Nanobody variants against a BON domain-containing protein from the Rhizobium/Agrobacterium group

Target sequence: MLGFPAFTGHDEPGRQGHSDAATRASVESALHAAADIEAGEITVSISGSYVILEGFVRRRADVERAIEIAEGVVGRGYVRGRLLRR

Starting nanobody, numbered sequentially along the chain: QVQLVESGGGLVQAGGSLRLSCAASGRTSSLNAMGWFRQAQGKEREFVATILLRVGITYYTNSVKGRFTISRDDATNTVYLQMNSLKPEDTAIYYCAAAERFFGGLFDGEGGYKYWGQGTQVTVSS

Computed backbone of the complex, before any changes:
């Protein structure tokens, strides 16, 4: 199930397009929905205007793919990868 | 700066199929997602399906999984919703929606989508 995490603000809809929790959830959902990578050891965080991907992947190509997927959600240039192979 | 035009709606018997199309025009290179929402009479508009344009990842609401397929034609900036095994409960106005990005928004929520079509009616009779 995909959706908004249950962190309740109350009532100020639509004007809160900067929610870090919603951005992180969308990127996590995209990474986990991708059939061609295993995202279980990837940590997604938000730093200012950037999405930060940290953790581990199995293949070097998966580093590039994870960044590409996250950029597909938040836009090109807004993702920083700090992923390592293991 | 992006216009979306839906087509393909209509009346169909239960168990039948329809294919909806959404053609995007204007500054389409800024789009990262296109998808479909629907609104039945007396109900809130709800998420149906979306595709992340650059990476091809698709999402569906649970009630349409296995029956509906979203796809895209890269050459024409058109997204399709193939709707099979239609049920009376699928009756709604179907809206195409498009997003530049989901910064602060969710891809299954209306607030994540900046551009909207006018809607096309799908009616499934028993």
């Amino acid at each position: 199930m995909l959706g908004f995490p249950a962190f309740t603000g109350h009532d100020e809809p639509g004007r809160q397009g900067h929610s870090d929790a919603a951005t992180r959830a969308s990127v996590e959902s995209a990474l986990h929905a991708a059939a061609d990578i295993e995202a279980g050891e990837i940590t997604v965080s938000i730093s200012g205007s950037y999405v930060i991907l940290e953790g581990f992947v199995r293949r070097r190509a998966d580093v590039e793919r994870a960044i590409e997927i996250a950029e597909g959600v938040v836009g090109r240039g807004y993702v920083r990868g700090r992923l390592l192979r293991r | 700066q992006v216009q979306l035009v839906e087509s393909g709606g209509g009346l169909v018997q239960a168990g039948g199929s329809l294919r909806l199309s959404c053609a995007a025009s204007g500054r389409t290179s800024s789009l990262n997602a296109m998808g479909w929402f629907r609104q039945a009479q007396g109900k809130e508009r709800e998420f149906v399906a979306t595709i992340l344009l650059r990476v091809g990842i698709t999402y569906y609401t649970n009630s349409v999984k296995g029956r509906f397929t979203i796809s895209r034609d890269d050459a024409t900036n058109t997204v399709y919703l193939q709707m099979n095994s239609l049920k009376p409960e699928d009756t709604a106005i179907y809206y195409c929606a498009a997003a530049e990005r989901f910064f602060g928004g969710l891809f299954d929520g209306e607030g994540g989508y900046k551009y909207w079509g006018q809607g096309t009616q799908v009616t499934v009779s028993s």

All structures and changes in binding described here came from prediction, and none was measured.

The first variant combined L52S in CDR2 with F102Y in CDR3, and predicted binding was much weaker. Leu52 had grazed the target's Ala30, Gly72 and Val73, while Phe102 lay against Val73 and shared a backbone hydrogen bond with it. Both swaps brought hydroxyls to a nonpolar patch, a possible cost, though the variant gave no reliable complex to inspect. The starting design remained the baseline.

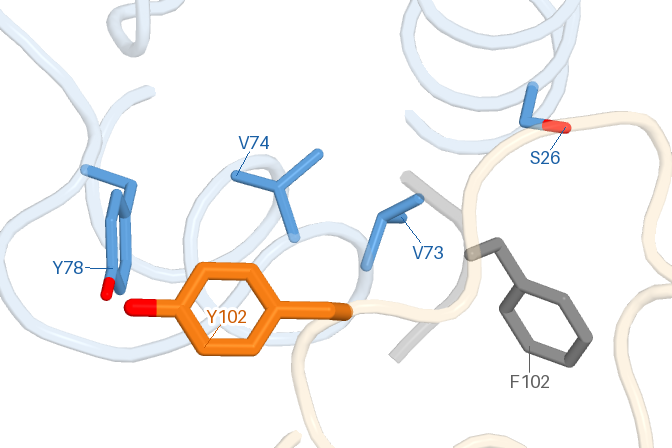
F102Y overlaid on the baseline pose near target Val73, Val74 and Tyr78, with the old side chain gray, the new one orange and target residues blue. Each close-up shows one of several predicted models, with close polar atoms joined by dashes; some don't hold up in repeat predictions, and the text doesn't count them.

Y59T in CDR2 with G105T in CDR3 made predicted binding stronger. Tyr59 had rested on the target's Ser29, Ala30 and Ala33 and hydrogen-bonded to the backbone of the first two, whereas Thr59 only brushed Ala33. Thr105 kept the glycine's backbone hydrogen bond to target Ser26. Elsewhere, the binder's Ile57 gained contact with Ala33, and its Phe107 backbone bonded to Ser26. Removing the bulky ring may have let these neighbors settle against the helix, but neither swap was tested alone. This became the baseline.

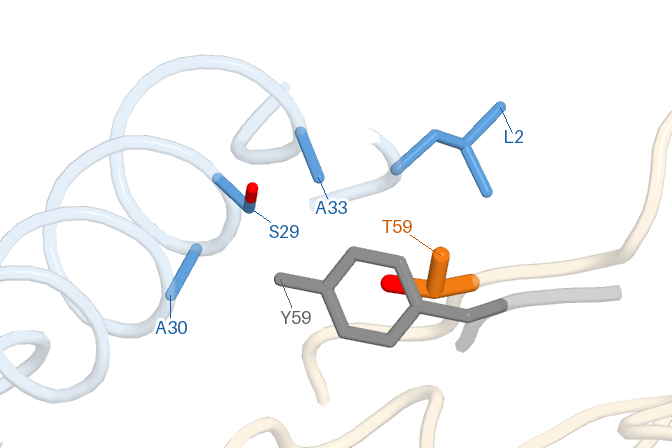
Y59T beside target Ser29, Ala30 and Ala33.

With G104L and L106P, both in CDR3, predicted binding fell sharply. The Gly104 backbone had hydrogen-bonded to target Thr23, and Leu106 had covered target Ala22. Leucine needs room that glycine does not, and proline restricts the backbone, so either could have distorted the loop. Both were dropped.

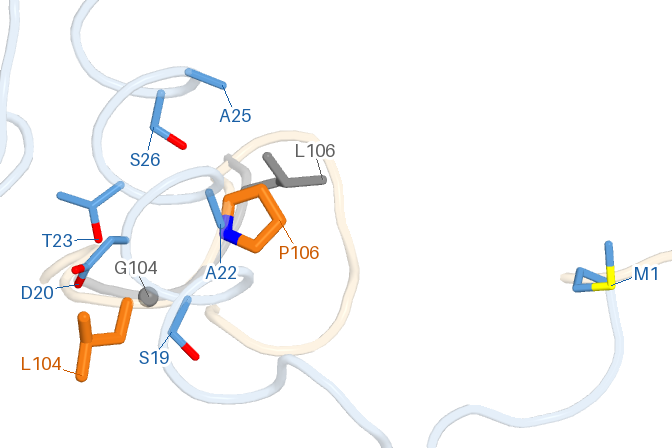
G104L and L106P near target Ala22, Thr23 and Ser26.

R101L with G104R also gave much weaker predicted binding. Arg101, in CDR3, had leaned on the target's Val74 and Tyr78 and hydrogen-bonded to the Val74 backbone, which a leucine side chain cannot do. Arginine at 104 put a long, charged group where the loop met target Thr23. No dependable complex emerged, and the baseline stood.

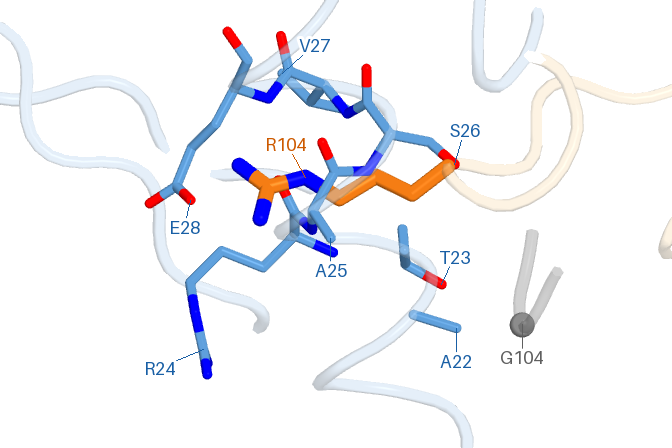
G104R overlaid on the baseline pose near target Thr23 and Ser26.

The next variant carried R101N and D108G, and its predicted binding dropped steeply. Asparagine probably lacked the size to cover target Val74 and Tyr78 as Arg101 had. The binder's Asp108 had no lasting contact with the target, so any effect of glycine there may have come through a looser CDR3. Neither swap was kept.

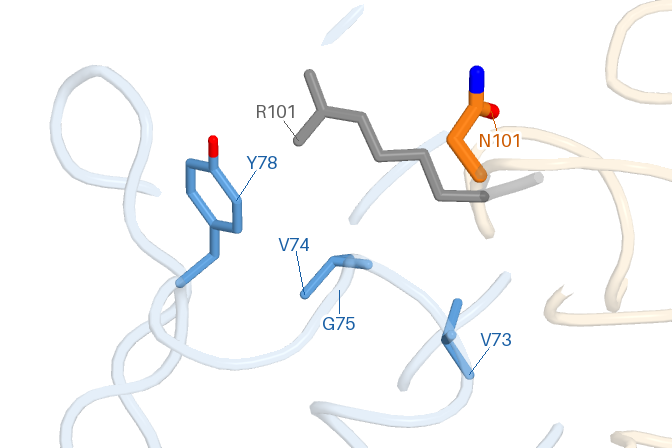
R101N overlaid on the baseline pose near target Val74 and Tyr78.

Pairing F103W with G104S left predicted binding far weaker. Phe103 had fitted against the target's Thr23, Ser49 and Val74, next to the bond from Gly104 to Thr23. Enlarging two adjacent CDR3 residues may have crowded this spot, and the pair was discarded.

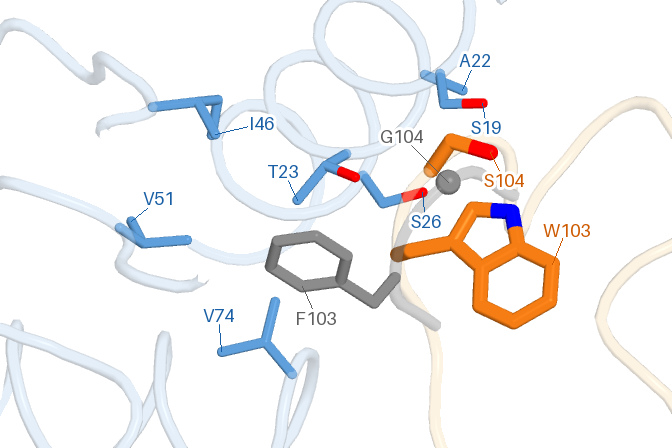
F103W and G104S overlaid on the baseline pose near target Thr23 and Val74.

I57P, R101H and T105I together weakened predicted binding greatly. Ile57 in CDR2 had filled a nonpolar patch formed by target Ala33, Ala34 and Ile69, which proline would cover less well. Histidine shortened the reach of position 101 toward target Val74 and Tyr78. Thr105 had bonded to target Ser26 through its backbone, so that contact offered no clear reason to reject isoleucine. The baseline was unchanged.

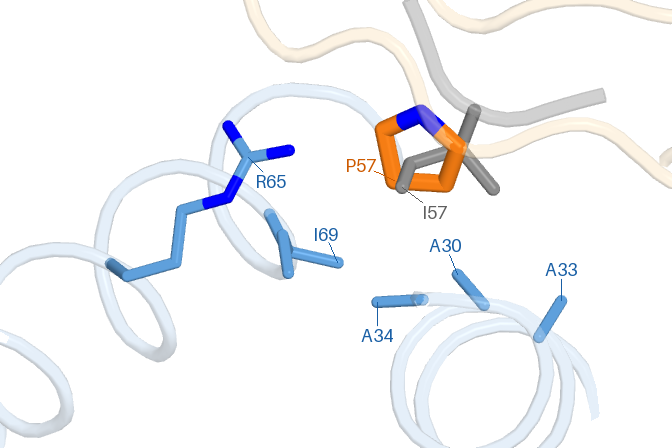
I57P near target Ala33, Ala34 and Ile69.

Predicted binding was much weaker with L52Q and F107Y. Glutamine placed a polar amide where Leu52 had skimmed target Ala30, Gly72 and Val73. Phe107 in CDR3 had lain along target Ser26, Ser29 and Ala30, perhaps too snugly to admit an extra hydroxyl. Both swaps were set aside.

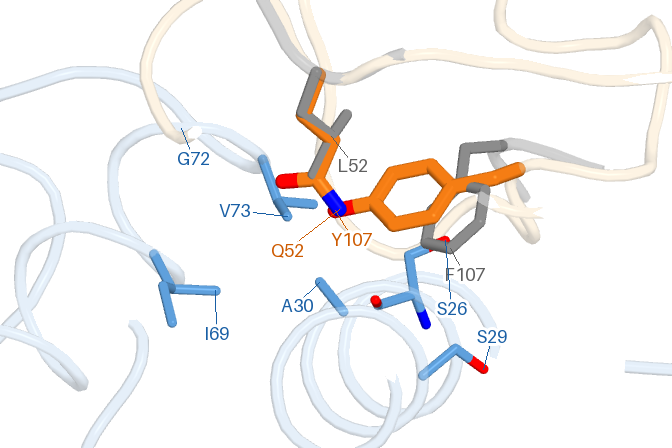
F107Y and L52Q overlaid on the baseline pose near target Ser26, Ala30 and Val73.

R101I with F102M brought a large loss in predicted binding. Isoleucine could not supply the arginine's hydrogen bond to target Val74, and flexible methionine replaced the ring on target Val73. The loss suggested that hydrophobicity alone was not enough here, and neither was retained.

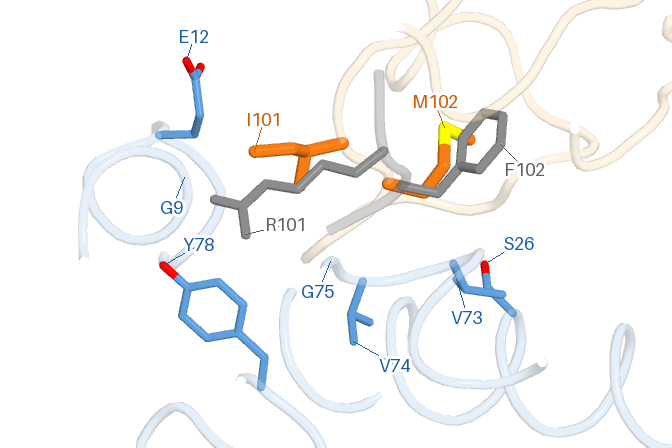
R101I and F102M near target Val73, Val74 and Tyr78.

Three CDR3 swaps, F103I, L106T and F107L, strengthened predicted binding. Ile103 kept the contact with target Val74 but gave up Thr23 and Ser49. Thr106 still covered target Ala22. Leu107 held the backbone bond to target Ser26 and touched Ser26 and Ala30, though no longer Ser29. The binder's Arg101 also lost target Tyr78. These reduced contacts did not explain the gain, although smaller side chains may have seated the loop more comfortably. All three entered the baseline.

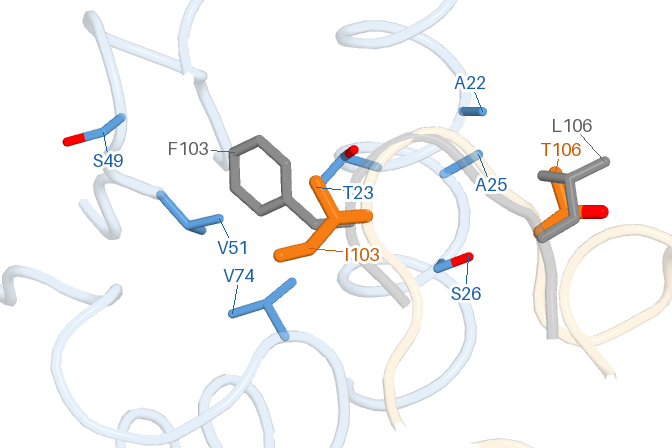
F103I and L106T near target Ala22, Thr23 and Val74.

Combining T59D with G104Q made predicted binding far weaker. Thr59 had only skirted target Ser29 and Ala33, which offer aspartate no opposite charge. Like leucine, arginine and serine before it, glutamine at 104 appeared in a variant that could not be docked convincingly, hinting that the loop needed glycine beside target Thr23. The pair was dropped.

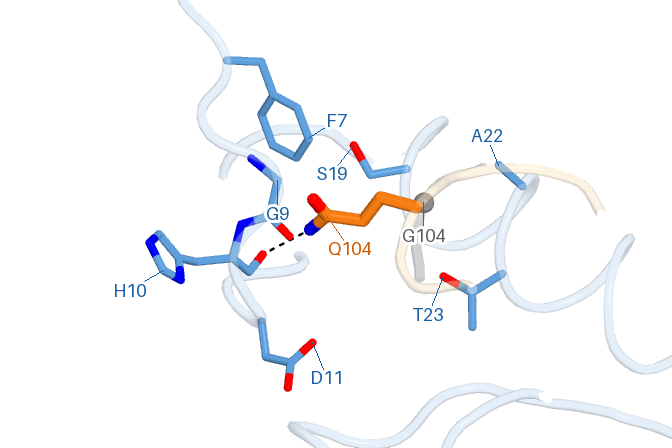
G104Q near target Ser19, Ala22 and Thr23.

I57W and I103H lowered predicted binding substantially. Ile57 had nestled among target Ala30, Ala33, Ala34 and Ile69, where tryptophan may have been too large. Histidine put a polar ring in place of the aliphatic contact between Ile103 and target Val74. Both isoleucines stayed.

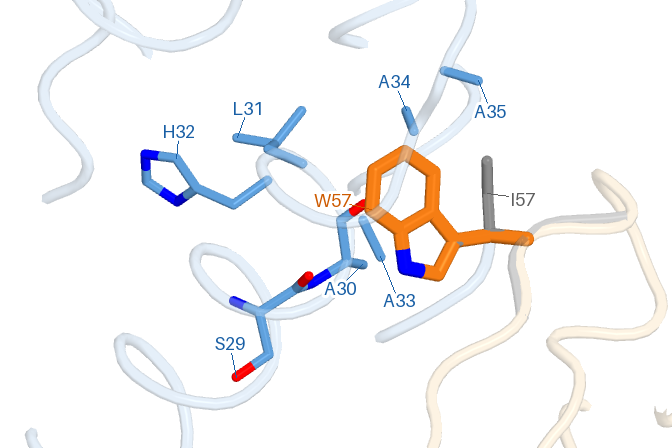
I57W overlaid on the baseline pose near target Ala30, Ala33 and Ala34.

For R101K with I103P, predicted binding was again much weaker. Both original residues had pressed on target Val74. Lysine kept the charge but lacked arginine's flat end, while proline may have bent the backbone between the binder's hydrogen-bonding Phe102 and Gly104. The baseline held.

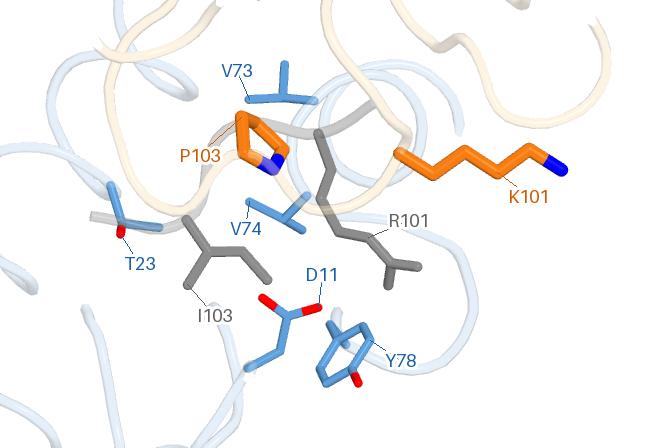
R101K and I103P overlaid on the baseline pose near target Thr23 and Val74.

R101W and T106Y gave stronger predicted binding. Where Arg101 had touched only target Val74, Trp101 spread across Gly72, Val73, Val74 and Gly75, at the end of a helix. Glycines leave backbone exposed, which plausibly suited a broad, flat ring better than the smaller or thinner replacements tried earlier. Tyr106 kept target Ala22 and added Ala25. The binder's Val55 gained target Gly72, while its Leu107 lost Ala30. Either aromatic could have driven the gain, and both joined the baseline.

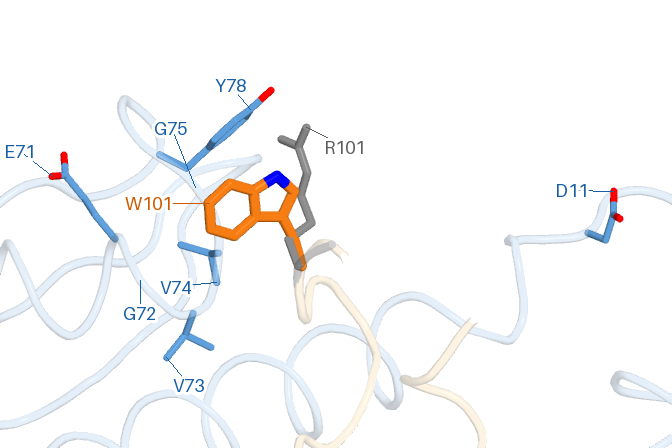
R101W beside target Gly72, Val73, Val74 and Gly75.

L52I with I103N caused a steep decline in predicted binding. Isoleucine preserved the nonpolar character of Leu52 but changed its branching beside target Ala30, Gly72 and Val73. Asparagine, like histidine earlier, set a polar group against target Val74, probably a poor match. Neither was adopted.

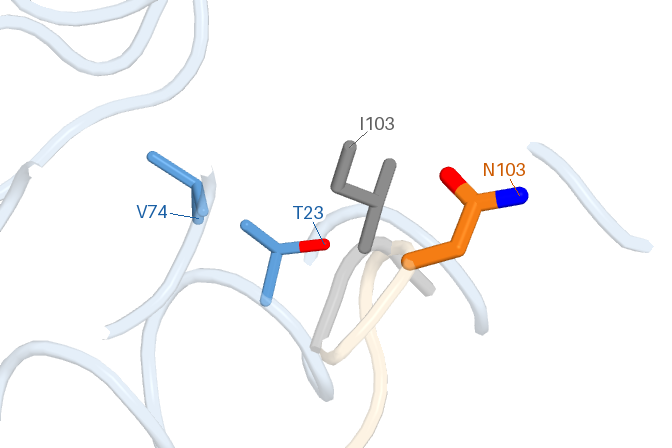
I103N overlaid on the baseline pose near target Thr23 and Val74.

With T59R and F102R, predicted binding was far weaker. Arginine replaced both the light touch of Thr59 on target Ser29 and Ala33 and the Phe102 ring on target Val73. None of those target residues could balance a positive charge, and the baseline was kept.

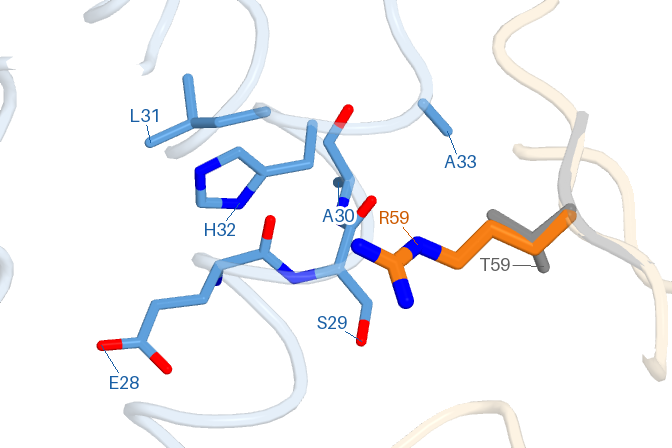
T59R overlaid on the baseline pose near target Ser29 and Ala33.

T59L with L107E reduced predicted binding heavily. Leu107 had lain on target Ser26 and Ser29, where glutamate may have been costly to shield from water. At 59, leucine joined aspartate and arginine in a failed variant, so charge alone was an unlikely explanation there. Both swaps were discarded.

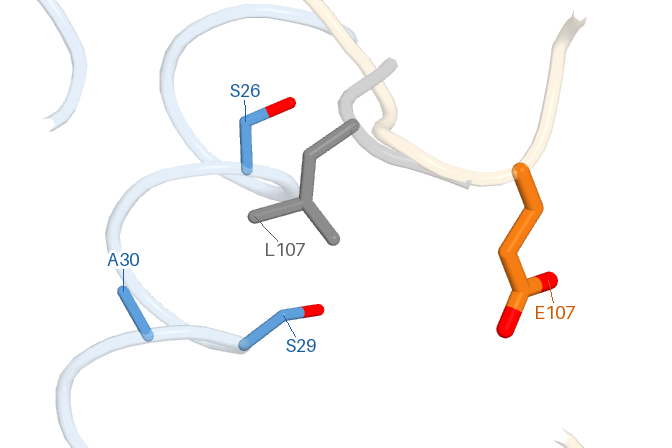
L107E overlaid on the baseline pose near target Ser26, Ser29 and Ala30.

The best design overall carried Y59T, R101W, F103I, G105T, L106Y and F107L. Its interface was modelled with confidence, and its predicted binding was much stronger than that of the starting nanobody.

Final sequence: QVQLVESGGGLVQAGGSLRLSCAASGRTSSLNAMGWFRQAQGKEREFVATILLRVGITTYTNSVKGRFTISRDDATNTVYLQMNSLKPEDTAIYYCAAAEWFIGTYLDGEGGYKYWGQGTQVTVSS

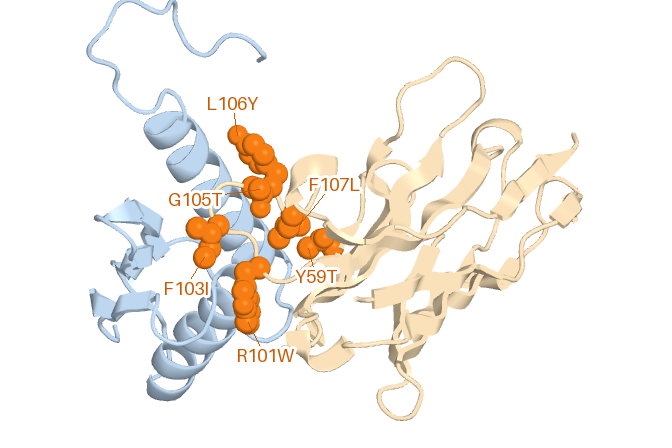
The final complex, with the target pale blue, the binder pale orange and side chains that differ from the start as orange spheres.

The predictions favored a binder that covered a mostly helical, largely uncharged surface with nonpolar side chains and anchored itself through backbone hydrogen bonds. In CDR3, they favored a broad aromatic at 101 over target Gly72 to Gly75, phenylalanine at 102 on Val73, and a compact hydrophobe at 103 on Val74. The binder's Gly104, Thr105 and Leu107 supplied backbone bonds to target Thr23 and Ser26, while position 106 accepted leucine, threonine or tyrosine over Ala22. In CDR2, the favored arrangement kept Leu52, placed Val55 on target Ile69 and Gly72 with a backbone bond to Arg65, and set Ile57 on Ala30, Ala34 and Ile69, with a small threonine at 59.

The predictions disfavored any side chain at binder position 104, prolines in the contact loops, polar groups at 52, 102 and 103, tryptophan at 57 or 103, and new charges at 59 or 107. Because every variant changed several residues at once, these were patterns across variants, and some rejected swaps may have been harmless alone.